# Fitting a minibinder to a B12-binding domain-containing protein

The surface this binder covers is mostly helical, with exposed aromatic and aliphatic side chains, scattered charges and loop backbone available for hydrogen bonding. It belongs to a B12-binding domain-containing protein from Thermococcaceae.

Target sequence: MTSLRIEEFLALLKENLGMYLSQEERDILENARKKNNLIIEELKSADKFDVYLTGHIDFETVGMFYEITKRLEDLGVKVYHPAMVILDPKEKGVFDFEIENKSRILLVITHTISFGTSVDVGFFTHRKLTGEDVKIVYCYVGPSYEFEEIKKHPSSVYVDYFTRDIEDAIQKVLELLGRSSL

The binder has 71 residues and meets the target with two helices joined by a loop.

Starting design: SSAIRFPDDMSPEEQLDQLERYLARLERKLARLQQLRAKGAVTSRIFARKLAQPEVEHEQIREAAEELAAQ

Predicted complex (target, then binder):
Amino acid sequence: MTSLRIEEFLALLKENLGMYLSQEERDILENARKKNNLIIEELKSADKFDVYLTGHIDFETVGMFYEITKRLEDLGVKVYHPAMVILDPKEKGVFDFEIENKSRILLVITHTISFGTSVDVGFFTHRKLTGEDVKIVYCYVGPSYEFEEIKKHPSSVYVDYFTRDIEDAIQKVLELLGRSSL
Amino acid sequence: SSAIRFPDDMSPEEQLDQLERYLARLERKLARLQQLRAKGAVTSRIFARKLAQPEVEHEQIREAAEELAAQ
């Protein structure tokens, strides 16, 4: 009885997610995977980055990060944002950490406090404390009262620039880089 | 990726009921994402990125179903 139901379920369950997609959609996914692998190899070979771009990423904000990344790249800034690559979580953590080590400026753009963003600030704070010439630009687009609490927090003491305006944050990053020093 | 785990006292039939619910939920997520792309509300890049989690969920459902079938 149950084994017949299980066999029927397995017959309905497609071999993989791709079988639920149209051919056009499968082509989109395959192209994205190929691009992902190429990007990973390119990023692994890079010696340094100008900007590590971080912030709370969700369905509504991920597009913004791609747009900011493209804008900075068009100005000659070498940028990494964690949404640029997809890796297994264990590998992703190591990959992101290695790029953080190669990055000159942490640019935070967030509407809420997140675990990952707080870790990134702490990591760059540690690099400053060990004598590295790195900068932290923190842009908070959430509620004003949260922004004031963030600025007062002991963990924020090494943030070089606070702002609530994304354009201001980008201009500050460009200023800190000496504009197109790459 | 994490395997789906069920309480020790859950019967094979109850486990299958849950897997059917997980698949239905996954199918609804896919349909919504496919609709958004078709309308132009998400780019092909965003569409592909958003498929990563559904792919993991599908693999988990298949693995759990195959394990159940082997019992």

All structures and binding effects here are computed by a model rather than measured. Substitutions are always in the binder, and each variant is made from and compared with the running best, initially the starting design.

## Helix 2 and its flanks

Q: Binder A52, in helix 2, only grazes target I86. What does A52L do?

A: It is predicted to be neutral and is not kept. Leucine rests against target I86, and binder L51 gains target L21, but the added contact brings no clear benefit.

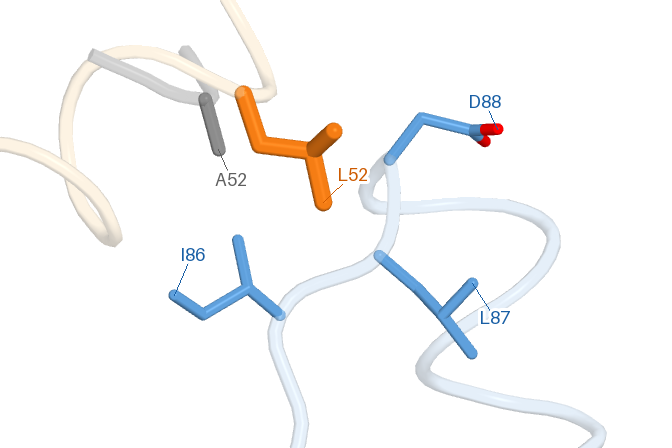
A52L is shown near target I86, L87 and D88, with the old side chain gray, the new one orange and target residues blue. Each close-up shows one of several predicted models, with close polar atoms joined by dashes; the text follows the consensus of the predictions, so the two can differ.

Q: Binder D17 in helix 1 forms a salt bridge with target R5, while K50 in helix 2 lies against target F59. How does D17E+K50M fare?

A: Predicted affinity stays about level, and the running best stands. The glutamate hardly reaches target R5, while methionine keeps the F59 contact. Binder I46 gains target V62, and binder R62 gains target E15. Position 50 may need only a hydrocarbon stretch to meet the ring.

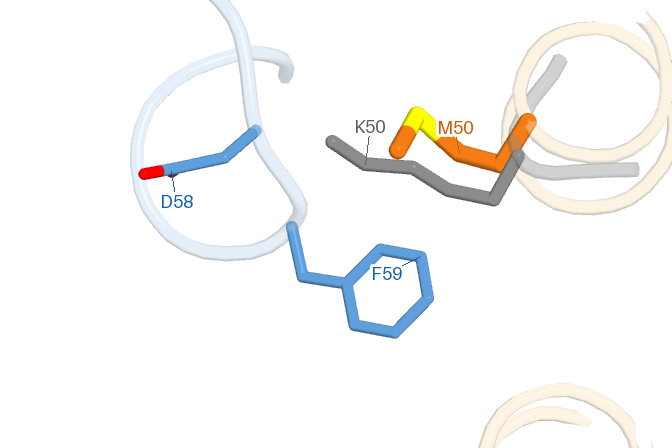
K50M is shown beside target D58 and F59.

Q: Binder S1, at the chain's tip, brushes target D88, and F47 in helix 2 leans on target E25. What follows from S1H+F47R?

A: The calculation strongly disfavors the pair, which is dropped. No reliable bound arrangement emerges. Trading an interface ring for a flexible charge may spoil packing, though neither substitution is tested alone.

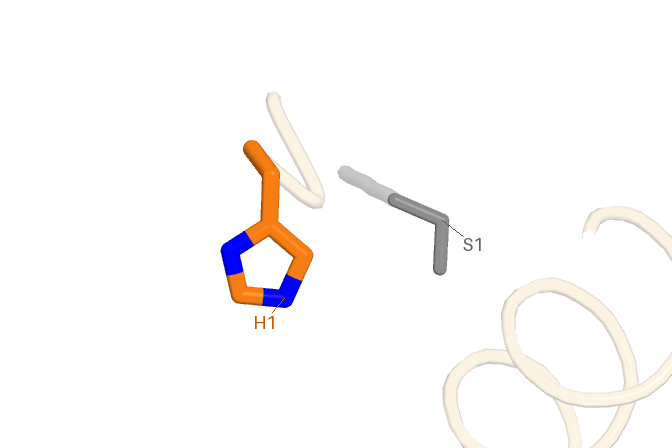
S1H is shown with the variant laid onto the earlier design's pose, with no target residue close enough to draw.

Q: In helix 2, binder E55 touches target L17 and forms a salt bridge with target R33, while binder I61 meets target F9 and L13. What is the effect of E55V+I61N?

A: This variant is expected to be a much weaker binder and is discarded. The model cannot place it confidently. Losing the charge pair, putting a polar amide against hydrophobic residues, or both could be responsible.

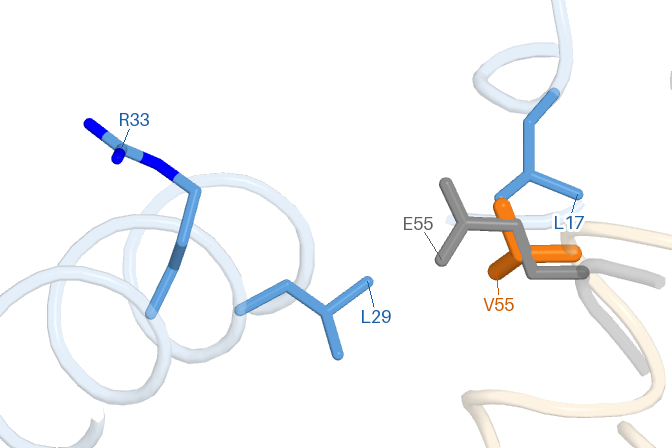
E55V is shown with target L17, L29 and R33.

Q: Along helix 2, binder R45 contacts target Y66, and binder K50 contacts target F59. How does R45Y+K50R compare?

A: The modelled interaction hardly changes, so neither is retained. Tyrosine hydrogen-bonds to the backbone of target M84, and arginine to that of target D58 while still touching F59. Binder L36, I46 and A48 gain target F59, V62 and L29, respectively. The new hydrogen bonds may merely replace bonds to water.

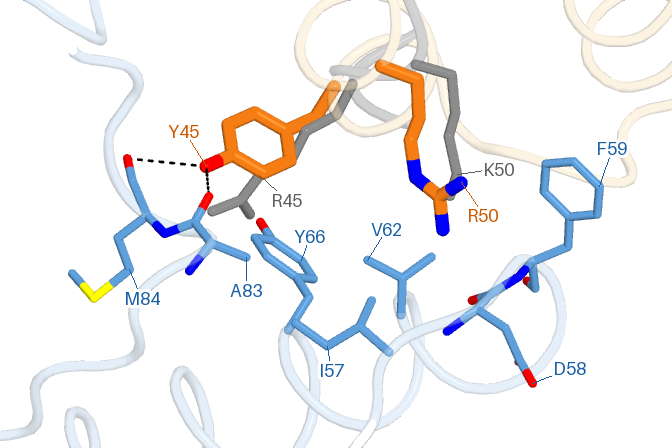
R45Y+K50R is shown among target I57, D58, F59, V62, Y66, A83 and M84.

Q: Binder L51 sits against target L17 and L29, and binder I61, further along helix 2, against target F9 and L13. What happens with L51S+I61L?

A: Predicted affinity decreases sharply, and the pair is rejected. There is no dependable pose to inspect. Small, polar serine plausibly leaves the target leucines poorly covered, but altered branching at position 61 could also matter.

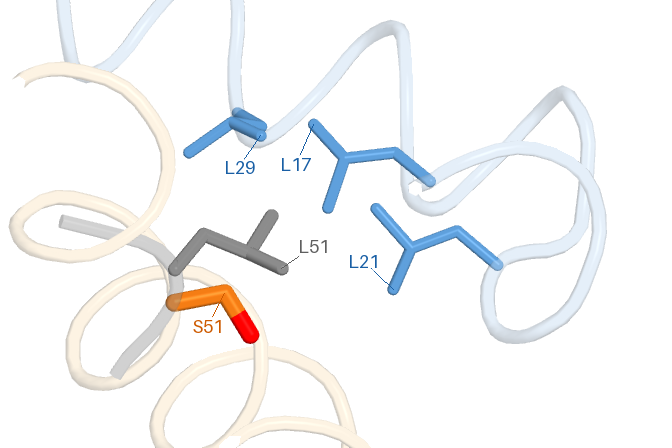
L51S is shown near target L17, L21 and L29.

Q: Binder R49 in helix 2 touches target A83 and hydrogen-bonds to its backbone. What does R49A change?

A: The calculation has no real preference, and arginine stays. Alanine contacts target I86, binder L33 and L36 reach target F59, and binder R45 bonds to the backbone of target M84. The original hydrogen bond appears dispensable or readily compensated.

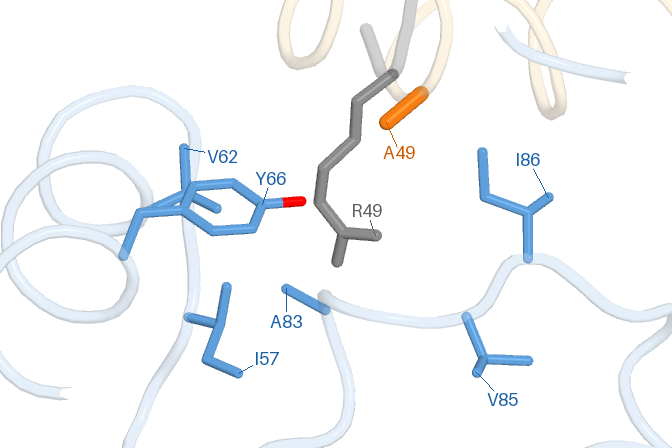
R49A is shown with target I57, V62, Y66, A83, V85 and I86.

## Helix 1, the connecting loop and the start of helix 2

Q: Binder L19 in helix 1 meets target F9, and V42 in the binder's loop meets target F59. How does L19V+V42L fare?

A: The modelled interaction gets much weaker, and the variant is set aside. Its placement is uncertain. Both positions remain hydrophobic, so shape, or valine's lower helix propensity, may be the problem.

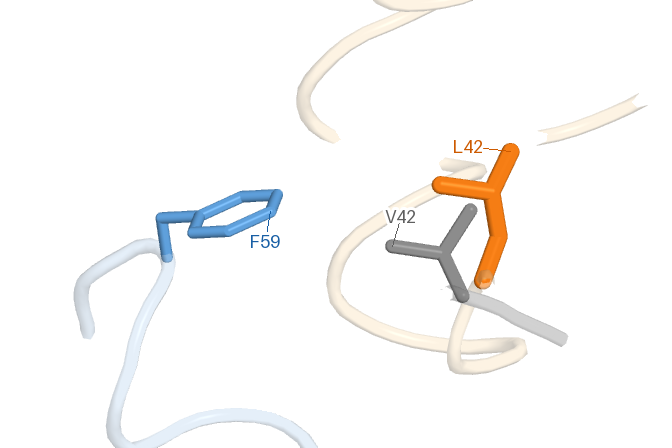
V42L is shown near target F59, with the variant laid onto the earlier design's pose.

Q: Binder E27 in helix 1 lies against target Y20. What does E27M do?

A: It is predicted to be strongly deleterious, so glutamate remains. The model finds no convincing complex. A polar group may be needed near the tyrosine hydroxyl, although the starting packing contact alone does not explain so large an effect.

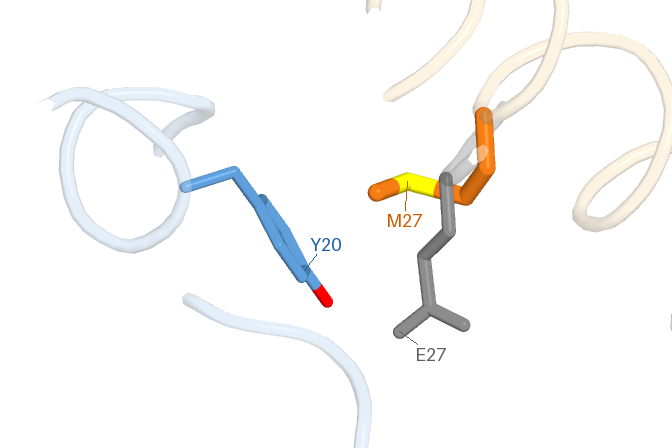
E27M is shown beside target Y20.

Q: Binder L16 in helix 1 touches target R5, I6 and F9. What follows from L16V?

A: The variant is expected to bind about as well and is not adopted. Valine keeps target R5 and I6 but loses F9, and binder H58 loses target L13. Binder I46, L51 and A69 gain target V62, L21 and I6, respectively, perhaps offsetting the losses.

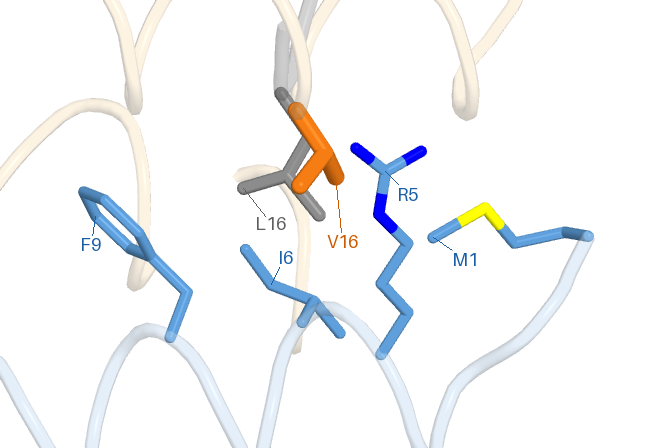
L16V is shown with target M1, R5, I6 and F9.

Q: Binder D17 in helix 1 pairs with the charge of target R5, and R45 in helix 2 rests on target Y66. How does D17Y+R45I compare?

A: Predicted affinity is essentially unchanged, as is the running best. Tyrosine finds no lasting partner, while isoleucine keeps target Y66. The lost salt bridge seems expendable, possibly because binder E13 and E20 also pair with target R5.

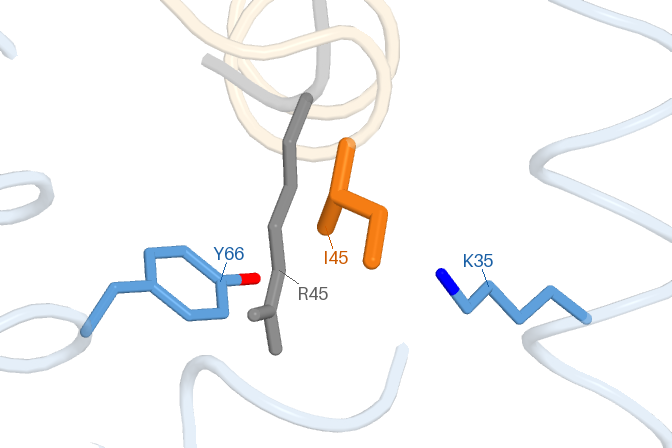
R45I is shown near target K35 and Y66.

Q: Binder R49 in helix 2 engages target A83 through packing and a backbone hydrogen bond. What is the effect of R49F?

A: It is predicted to be neutral and is not carried forward. The ring contacts target I57, V62, A83 and I86, while binder L36 gains target F59 and binder I46 gains target V62. Since arginine, alanine and phenylalanine perform alike, this position probably contributes little.

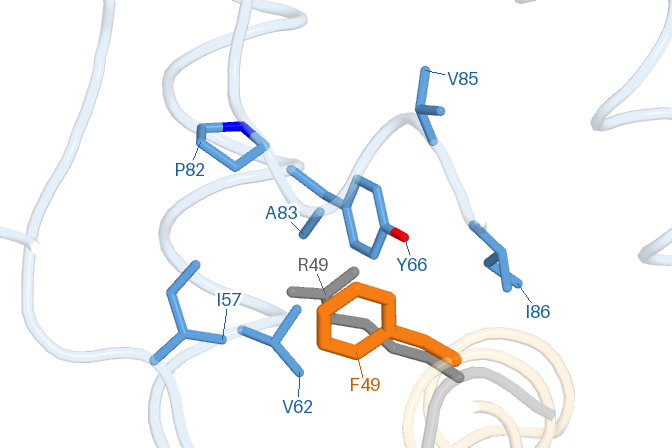
R49F is shown among target I57, V62, Y66, P82, A83, V85 and I86.

## Helix 2 between the target's K14 and I86 loops

Q: Binder E55 touches target L17 and pairs with target R33, while binder R62 rests on target L13 and hydrogen-bonds to the L13 and K14 backbone. What happens with E55D+R62Y?

A: The pair is heavily disfavored by the calculation and is dropped. No trustworthy pose results. Aspartate may be too short for the salt bridge, and tyrosine may fail to reproduce arginine's backbone bonds; their effects cannot be separated.

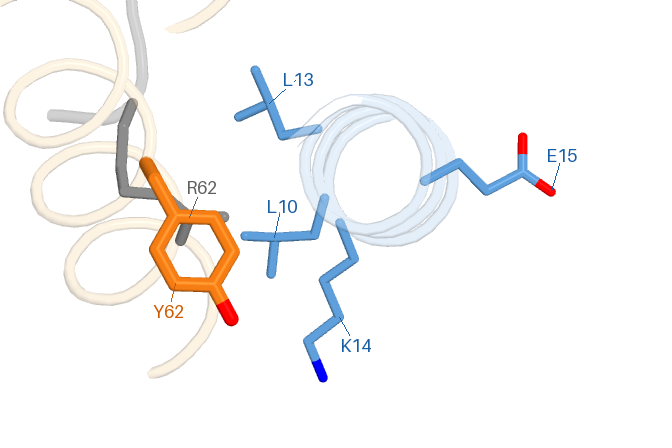
R62Y is shown with target L10, L13, K14 and E15.

Q: Binder E20 in helix 1 forms a salt bridge with target R5 and touches F9. Binder H58 in helix 2 contacts target L13, N16 and Y20 and bonds to the K14 backbone. How does E20Q+H58W fare?

A: Predicted affinity decreases, and neither is kept. Glutamine retains target F9 without the salt bridge. Tryptophan shifts to target E15, N16 and L17, losing the K14 bond. Binder P54 loses target L17, and binder R49 and R62 lose their bonds to the target A83 and L13 backbone, respectively. The bulky ring may disturb the fit, though the missing charge could contribute.

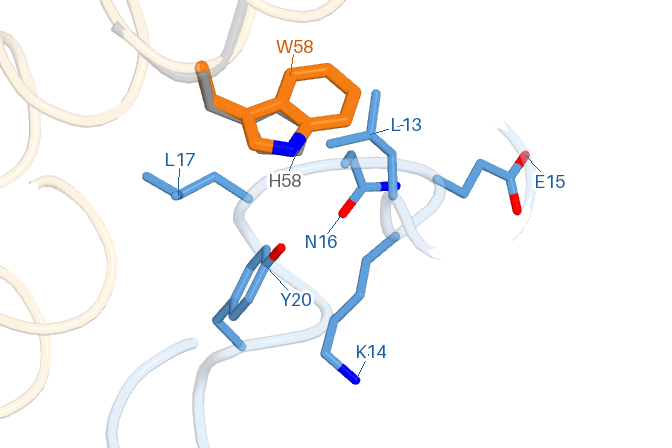
H58W is shown near target L13, K14, E15, N16, L17 and Y20.

Q: Binder P54 in helix 2 touches target L17, while binder H58 contacts target L13, N16 and Y20 and bonds to the K14 backbone. What follows from P54F+H58Y?

A: The modelled interaction gets much stronger, and this variant becomes the running best. Phenylalanine lies on target L17. Tyrosine preserves the backbone bond and packs against target K14, N16, L17 and Y20. Binder E27 now hydrogen-bonds to target Y20, as binder Q34 loses its bond to that residue's backbone. Binder F47 takes over target I28 from binder R37 and S44, and binder I46 gains target V62.

Removing proline may steady the helix, while tyrosine may enlarge the ring without sacrificing hydrogen bonding. Neither can be credited alone.

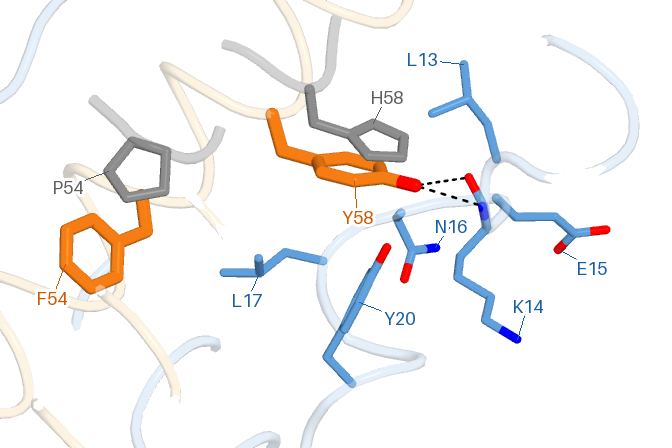
P54F+H58Y is shown near target L13, K14, E15, N16, L17 and Y20.

Q: In helix 2 of this running best, binder K50 has no persistent target contact, and binder E59 only skims target E15 and N16. What does K50A+E59A do?

A: The pair is predicted to be neutral and is not adopted. Binder A50 grazes target F59, and binder A59 has no stable partner. Binder E27 and L30 lose target Y20, which hydrogen-bonds to binder Y58 instead. Binder L51 gains target L21, and binder Q60 gains target P89. Both removed charges seem peripheral.

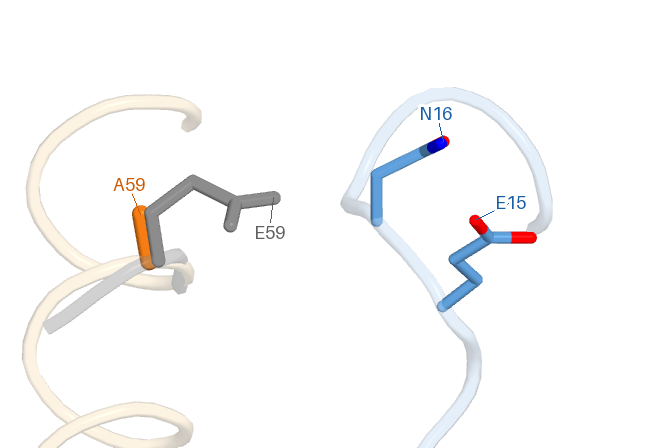
E59A is shown beside target E15 and N16.

Q: Binder A52 in helix 2 now rests against target I86. How does A52L fare in this background?

A: Predicted affinity increases, and the substitution joins the running best. Leucine spans target L29, R33, N36 and I86, while binder V56 gains target L87 and binder Q60 gains target P89. The same substitution is neutral in the starting design, so P54F+H58Y probably repositions the helix enough for leucine to fill this space.

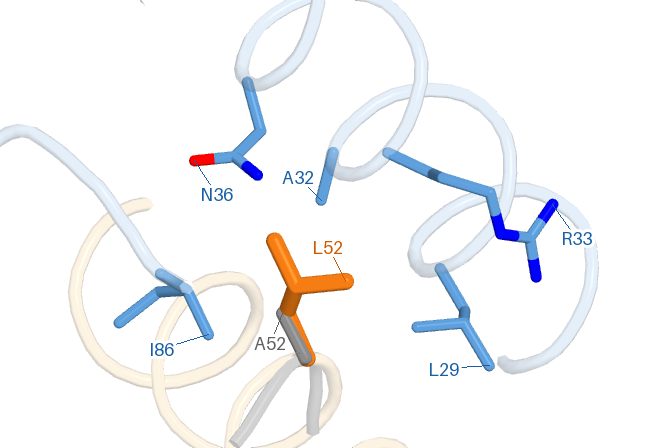
A52L is shown among target L29, A32, R33, N36 and I86.

## The whole interface

The overall best design carries A52L+P54F+H58Y. It is expected to be a much stronger binder than the start, and its interface is modelled with confidence.

Final design: SSAIRFPDDMSPEEQLDQLERYLARLERKLARLQQLRAKGAVTSRIFARKLLQFEVEYEQIREAAEELAAQ

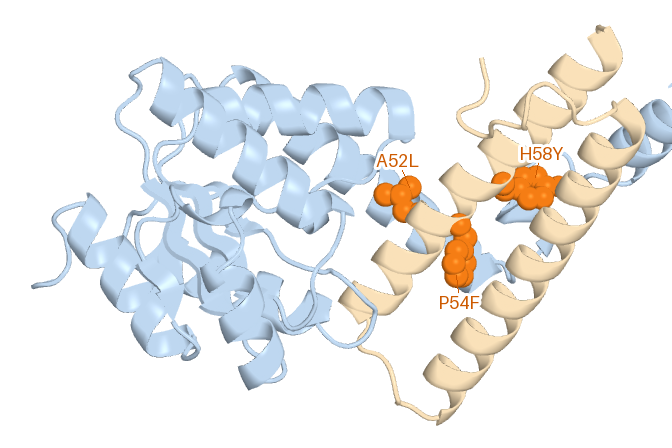
The final complex is shown with the target pale blue, the binder pale orange and the side chains changed by A52L+P54F+H58Y as orange spheres.

The predictions favor a binder whose second helix covers target L17 with F54 and Y58, the latter also bonding to the target K14 backbone. With that pair present, they favor leucine at binder position 52, between target L29 and I86. They also favor glutamate over methionine at position 27, beside target Y20.

Evidence from paired substitutions is less direct. It supports keeping binder L19, V42, F47, L51 and I61 for hydrophobic packing, binder E20 and E55 opposite target R5 and R33, and binder R62 for backbone hydrogen bonds. Binder positions 16, 17, 45, 49, 50 and 59 tolerate the replacements tried, with no predicted gain even where contacts are added. The calculations suggest avoiding polar side chains at the hydrophobic anchors, shortened or neutralized acids at position 55, proline at 54 and tryptophan at 58.